Our target was an aminoacyl-tRNA synthetase class I anticodon-binding domain-containing protein from a marine sediment metagenome, possibly just one domain of it. We started from a 72-residue minibinder. Nothing here was measured: the structures and the effects on binding are all computational predictions.

Target: MSAFNKPVAEPKYTGEANIMASASFILPLIQERARTLAEVVELAQFFFVGELDYAPDLLIGKGMSRESATEALKTGQQRLRQLEAFDAESLEALLRPLAVELGLKTGQLFGTLRVAVTGRTAAPPLFQTMAVLGKERCLKRIEAALDRLHRS

Starting binder: MSEEERKNEENRRLYRKMMTFDILVFVAKNPGDPKKIKRFHEFPKPYKFEDMKTAEERKKAYEELMSYIRRQ

Here is the predicted structure of the unmutated complex.
């Protein structure tokens, strides 16, 4: 018996076994969310693409400003960088209180992060998705989101 | 629930899992190829899981999916 160990998702996989393992970890996150075969593709793509493509305004949720979205991403990035265990439980324990610290509803903070790491407003559960993407990719995508807000 | 209904539900779950998994593998192998991904939107009809109500319909949809994937 082997312990659960999620392979790091990279823009290019180096082998068939890594692809099959990644697909196995992603499957339960998306299989009940997609209503069509095309939606499966849409939900699957952000796990594997190197760079996301989305309108920067998606980062700014209801009741938020560009400034509050920027603060959420900057502070979130700093706290996530310091997190040693990057699993769903640890992510929730960090991010739920962070919303209160920032004066945000949890839905506002989580919505901005969801767009940053997936490029979508509708996606699989945030913490499980972040755990599958891994720390490095989440931090890169948050940095890219900050760049998008700055240039817009 | 009848035994026939139970078998149909098991079949539905199996095919949903198989189709989703095969699409995941396809996307993982082709992450930067928007032409191959875009063609899923060009299927003759937008396959909805709920519209595949019988084992035969699901088998047909799966065969069409696998045929599409093999051609890429």
């Amino acid at each position: 018996m082997s312990a659960f160990n999620k392979p790091v998702a990279e823009p290019k996989y180096t082998g068939e076994a890594n692809i099959m393992a990644s697909a196995s970890f992603i499957l339960p996150l998306i299989q009940e969310r997609a209503r069509t075969l095309a939606e499966v593709v849409e939900l699957a793509q952000f796990f594997f693409v190197g760079e996301l493509d989305y309108a920067p305004d998606l980062l700014i949720g209801k009741g938020m400003s560009r400034e509050s979205a920027t603060e959420a991403l900057k502070t979130g990035q700093q706290r996530l960088r310091q997190l040693e265990a990057f699993d769903a439980e640890s992510l929730e324990a960090l991010l739920r209180p962070l919303a209160v610290e920032l004066g945000l509803k949890t839905g506002q903070l989580f919505g901005t992060l969801r767009v940053a790491v997936t490029g979508r407003t509708a996606a699989p559960p945030l913490f499980q998705t972040m755990a599958v993407l891994g720390k490095e990719r989440c931090l890169k995508r948050i940095e890219a989101a900050l760049d998008r807000l700055h240039r817009s | 629930m009848s035994e026939e209904e139970r078998k149909n539900e098991e079949n539905r779950r199996l095919y949903r899992k198989m189709m989703t998994f095969d699409i995941l593998v396809f996307v993982a192998k082709n992450p930067g190829d928007p032409k191959k991904i875009k063609r899923f939107h060009e299927f003759p009809k937008p396959y909805k899981f709920e519209d595949m109500k019988t084992a035969e319909e699901r088998k047909k949809a799966y065969e069409e999916l696998m045929s599409y994937i093999r051609r890429q």

The binder's first helix lay along a largely hydrophobic, helical face of the target, with binder Thr20, Ile23 and Leu24 against target residues including Leu27, Ile30 and Val40. Its second helix covered target Val41. Beyond that, binder Tyr47 and Phe49 made backbone hydrogen bonds to target Leu37 and Arg35. This design was our first lead.

## Mutant 1

My guess from the model was that Lys29→Arg left binding unchanged. At this position in the binder's first helix, either side chain formed a salt bridge with target Glu16 and touched target Ile19. The positive charge apparently served equally well in both forms, and we kept the current lead.

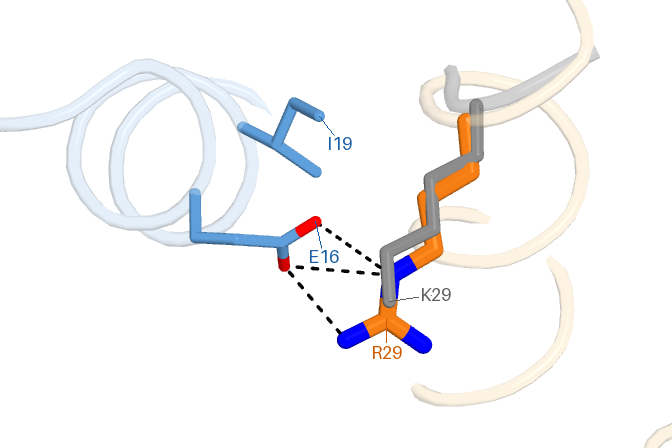
Lys29→Arg beside target Glu16 and Ile19, with the old side chain gray, the new one orange and target residues blue. In every panel, a dashed line is a polar contact in that particular model; the text follows the consensus of the predictions, so the two can differ.

## Mutant 2

Should the binder carry Phe49→Asp, the prediction ran, its affinity would fall sharply. The loop's phenylalanine had rested against target Ala34 through Leu37, and Val40. Aspartate made no lasting contact, and the backbone hydrogen bonds from binder positions 47 and 49 both vanished. A small, charged group probably could not replace a ring on this partly greasy patch. We dropped it.

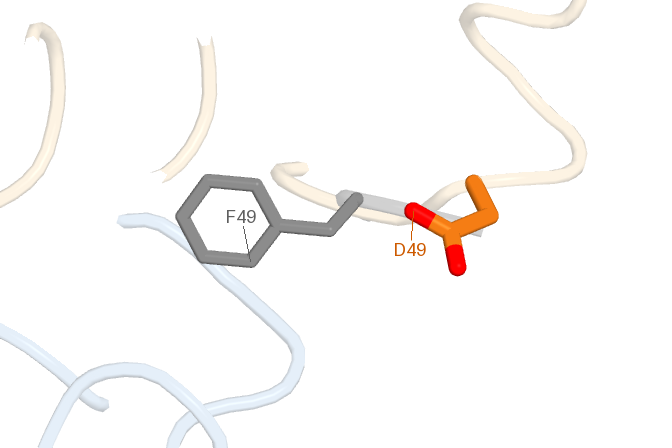
Phe49→Asp, with the old binder overlaid on the new pose and no target residue near enough to draw.

## Mutant 3

If Thr20→Val, Leu24→Ile and Lys29→Arg were made together, binding was predicted to be better. Valine replaced a hydroxyl with a methyl among target Leu27, Ile30 and Val40, and also reached target Gln31. Isoleucine kept most of leucine's neighbors, exchanging target Ala44 for Phe48. Arginine retained the salt bridge.

Since arginine alone had been neutral, I suspected a better hydrophobic fit at binder position 20 or 24, though their contributions could not be separated. All three swaps entered the current lead.

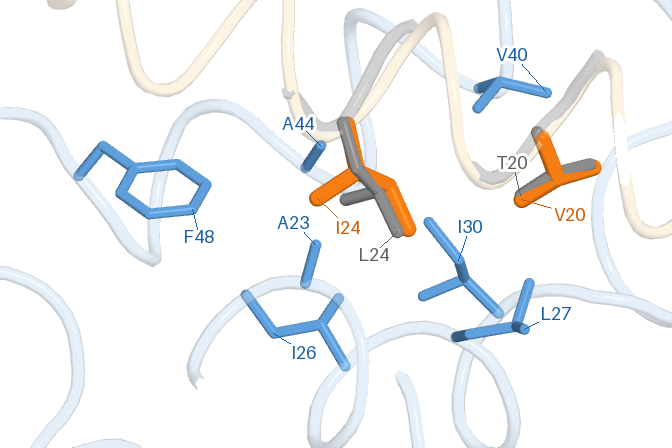
Leu24→Ile and Thr20→Val among target Ala23, Ile26, Leu27, Ile30, Val40, Ala44 and Phe48.

## Mutant 4

With Phe21→Lys, Tyr47→Arg and Phe49→Leu, the modelled binder held the target less firmly. Lysine lost target Met20 and Ala23, arginine stopped nestling against target Leu37, and leucine covered less than phenylalanine had. The loop's backbone hydrogen bonds survived. Removing three aromatic rings plausibly cost hydrophobic contact, but no single swap could be blamed. None was kept.

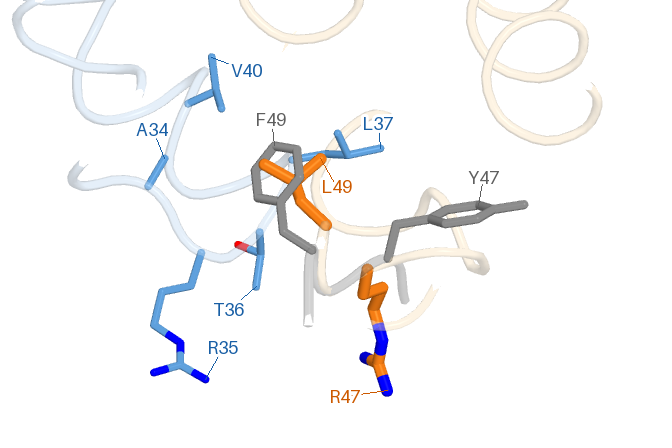
Phe49→Leu and Tyr47→Arg near target Ala34, Arg35, Thr36, Leu37 and Val40.

## Mutant 5

The computed result suggested that Phe49→Ile weakened binding. Isoleucine preserved the backbone hydrogen bond to target Arg35, but otherwise touched only target Leu37. I inferred that being hydrophobic was not enough here, and that the breadth of the ring mattered. Phenylalanine stayed.

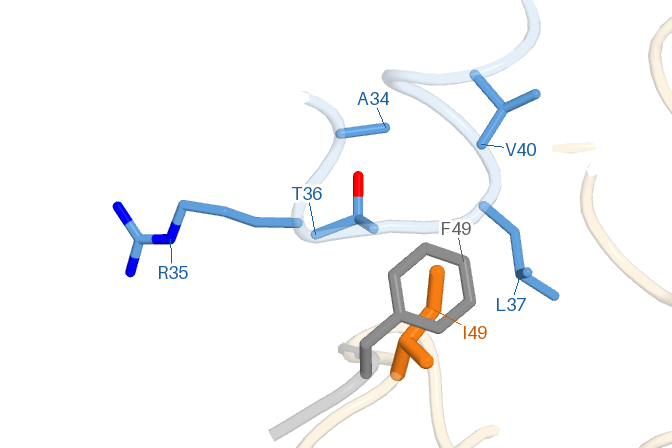
Phe49→Ile beside target Ala34 through Leu37 and Val40.

## Mutant 6

For a binder carrying Lys17→Arg, Met19→Leu and Ile24→Val, predicted affinity dropped steeply. All three sat in the first helix. Arginine kept target Leu27 but lost Gln31, leucine let go of target Leu37, and valine no longer reached target Leu27 or Ile30. Shorter hydrophobic side chains may have left gaps, although the swaps were not tested separately. The current lead stood.

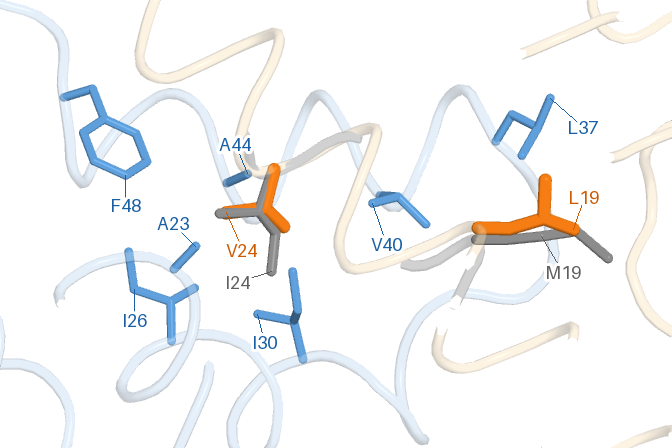
Ile24→Val and Met19→Leu with target Ala23, Ile26, Ile30, Leu37, Val40, Ala44 and Phe48.

## Mutant 7

If Phe21→Leu was made, binding was expected to be comparable. The ring had touched target Met20, Ala23 and Leu27, whereas leucine met only Ala23. That extra coverage evidently added little, and we left the current lead alone.

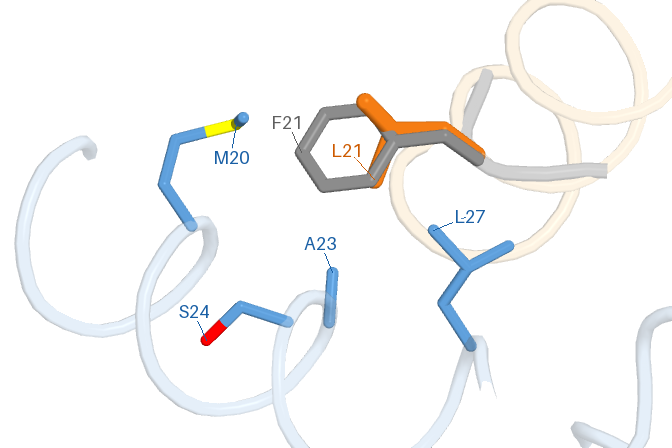
Phe21→Leu near target Met20, Ala23, Ser24 and Leu27.

## Mutant 8

With Ile24→Asn, the binder was predicted to hold the target far less firmly. Isoleucine had sat among target Ala23, Ile26, Leu27, Ile30 and Phe48. The mutant could not be placed reliably, so its contacts were unknown. Burying a polar amide among those greasy neighbors would probably be costly. We discarded it.

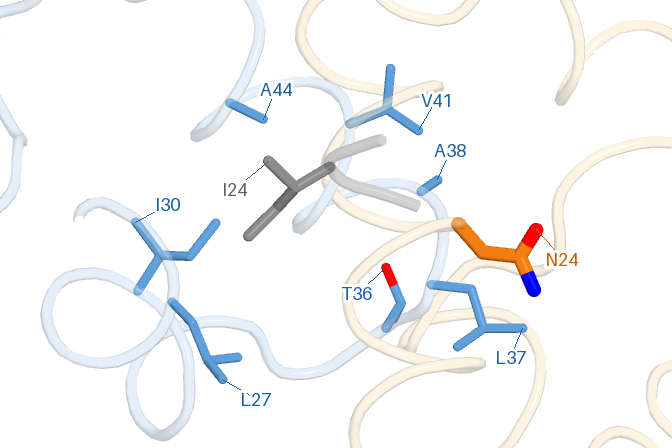
Ile24→Asn overlaid on the earlier design's pose, with target Leu27, Ile30, Thr36, Leu37, Ala38, Val41 and Ala44.

## Mutant 9

My reading of the prediction was that Pro31→Ala strengthened binding. Both residues, in the loop after the binder's first helix, touched target Phe48. Elsewhere, binder Phe40 picked up target Ala38. The local contacts did not explain the gain, though removing proline's backbone constraint may have let the helices settle. Alanine joined the current lead.

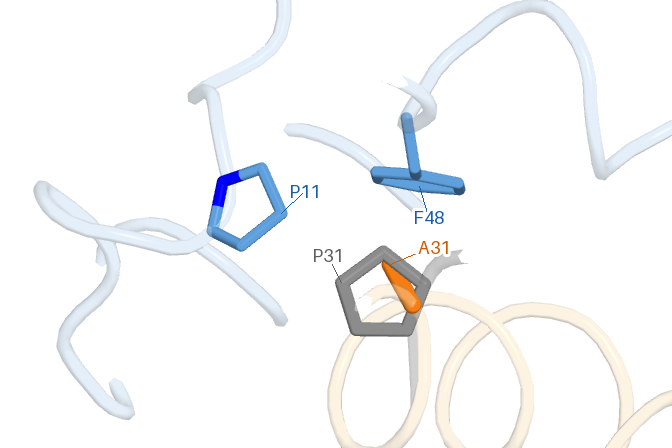
Pro31→Ala with target Pro11 and Phe48.

## Mutant 10

Should the binder carry Arg16→Lys, Lys17→Tyr and Phe21→Leu, its computed affinity would hold steady. Lysine kept arginine's hydrogen bonds to the backbone of target Gln31 and Ala34, but lost a salt bridge to target Glu32. Tyrosine still met target Leu27, and leucine touched target Met20 and Leu27. The salt bridge thus looked dispensable, unless another swap compensated. We carried none forward.

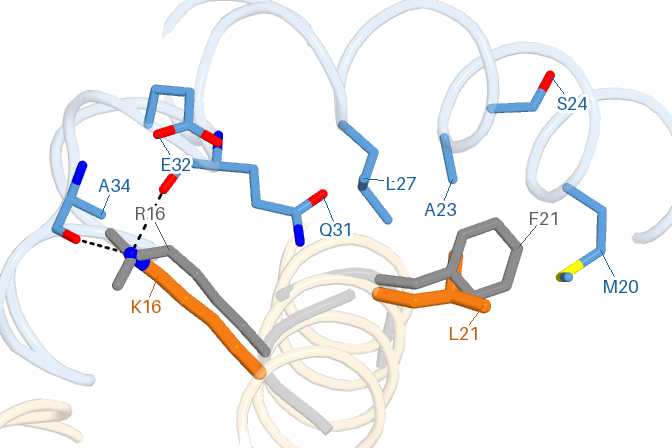
Arg16→Lys and Phe21→Leu near target Met20, Ala23, Ser24, Leu27, Gln31, Glu32 and Ala34.

## Mutant 11

If Ile24→Trp was made, binding was predicted to be poorer. Tryptophan hydrogen-bonded to the backbone of target Ile19 and reached target Ala44 and Phe47, but lost target Ala23. Binder Arg16 and Lys17 also shed contacts. Perhaps the bulky ring nudged the helix out of place, outweighing its new interactions. Isoleucine remained.

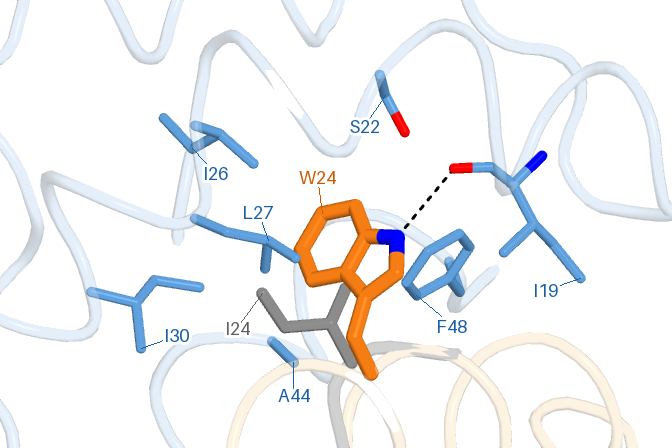
Ile24→Trp among target Ile19, Ser22, Ile26, Leu27, Ile30, Ala44 and Phe48.

## Mutant 12

With Glu50→Asp, the binder held the target just as firmly in the model. Neither acidic residue at this loop position made a persistent target contact, so shortening the side chain presumably disturbed little. The current lead was unchanged.

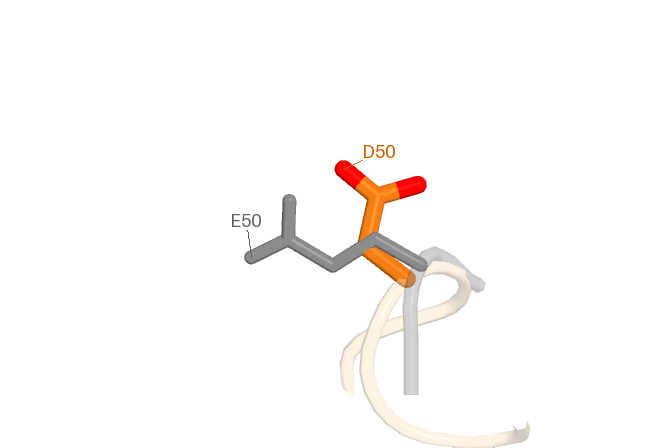
Glu50→Asp, with no target residue close enough to appear.

## Mutant 13

My guess, going by the computation, was that Lys17→Val made no real difference to binding. Lysine had leaned on target Leu27, while valine only grazed Leu27 and Gln31. Binder Arg16 again lost its salt bridge to target Glu32. Neither interaction seemed to matter much, and we kept lysine.

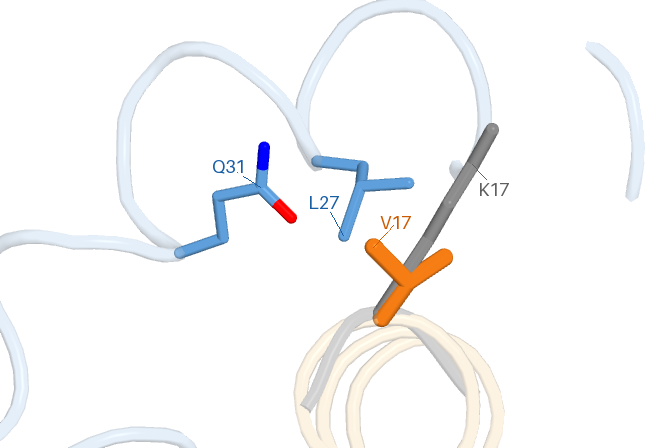
Lys17→Val beside target Leu27 and Gln31.

## Mutant 14

For a binder carrying Lys17→Ile, Phe21→Pro and Phe43→Leu, affinity was expected to plunge. Isoleucine lost contact with the target, and proline retained only target Leu27. Leucine, in the second helix, gained target Ala38 and Val41, while binder Arg16 lost its hydrogen bond to target Gln31. Proline cannot donate a backbone hydrogen bond and may have distorted the first helix, but that swap was never isolated. We rejected the set.

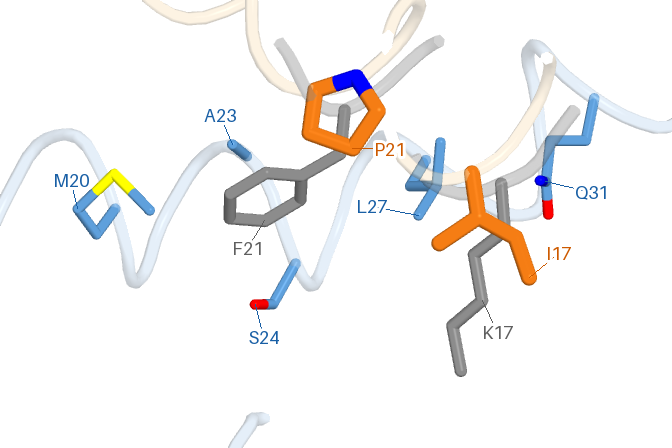
Phe21→Pro and Lys17→Ile near target Met20, Ala23, Ser24, Leu27 and Gln31.

## Mutant 15

If Pro44→Leu was made, the model expected better binding. Proline, in the binder's second helix, had made no stable target contact, whereas leucine lay against target Leu37 and Ala38. Binder His41 gained target Ala38 and Val41, plus a hydrogen bond to target Glu42, although a few contacts elsewhere lapsed. Replacing proline may have let this helix sit closer. This became the current lead.

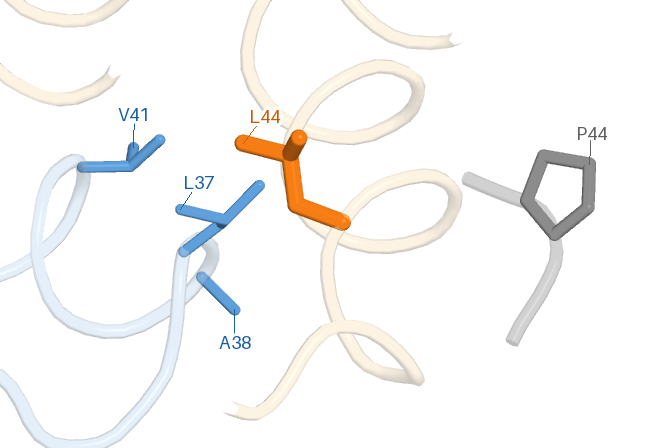
Pro44→Leu with target Leu37, Ala38 and Val41, the old binder overlaid on the new pose.

## Mutant 16

With Leu44→Asn, the binder was predicted to grip about as firmly. Asparagine touched the same target Leu37 and Ala38. Since a polar residue served equally well, the earlier gain probably came from removing proline and filling that space, more than from leucine's greasiness. We retained leucine.

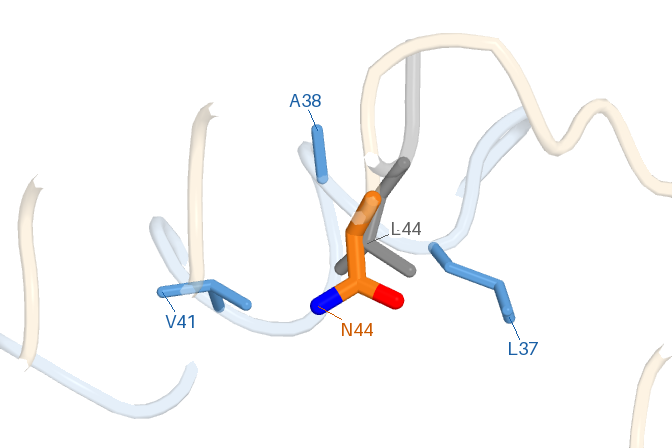
Leu44→Asn beside target Leu37, Ala38 and Val41.

## The final design

The best design was mutant 15, carrying Thr20→Val, Leu24→Ile, Lys29→Arg, Pro31→Ala and Pro44→Leu. It was predicted to bind far better than the start, with a confidently modelled interface.

Final binder: MSEEERKNEENRRLYRKMMVFDIIVFVARNAGDPKKIKRFHEFLKPYKFEDMKTAEERKKAYEELMSYIRRQ

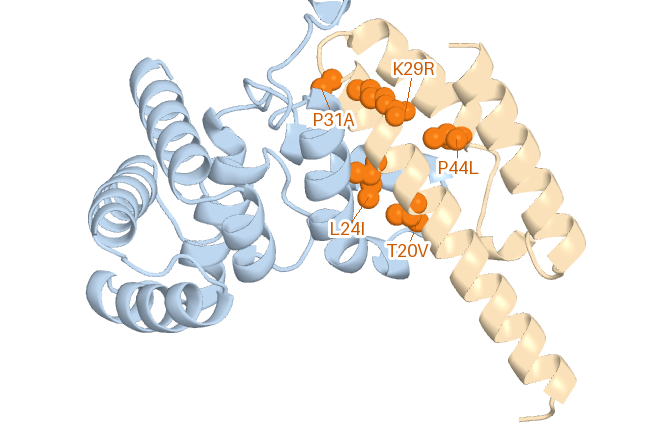
The final complex, with the target pale blue, the binder pale orange and side chains changed from the start as orange spheres.

## What this target wants

The predictions favored a hydrophobic first helix, with binder Val20, Ile23 and Ile24 covering the target's surface around Leu27, Ile30 and Val40. Binder position 24 suited a medium-sized aliphatic side chain, and both polar asparagine and bulky tryptophan fared worse. At binder position 49 they favored phenylalanine's broad ring over isoleucine and especially aspartate, alongside the loop's backbone hydrogen bonds to target Arg35 and Leu37.

Binder positions 17, 21 and 50 tolerated the single swaps tried, and either lysine or arginine at binder position 29 paired with target Glu16. Finally, the predictions favored avoiding proline at binder positions 31 and 44, with alanine at the former and leucine or asparagine at the latter.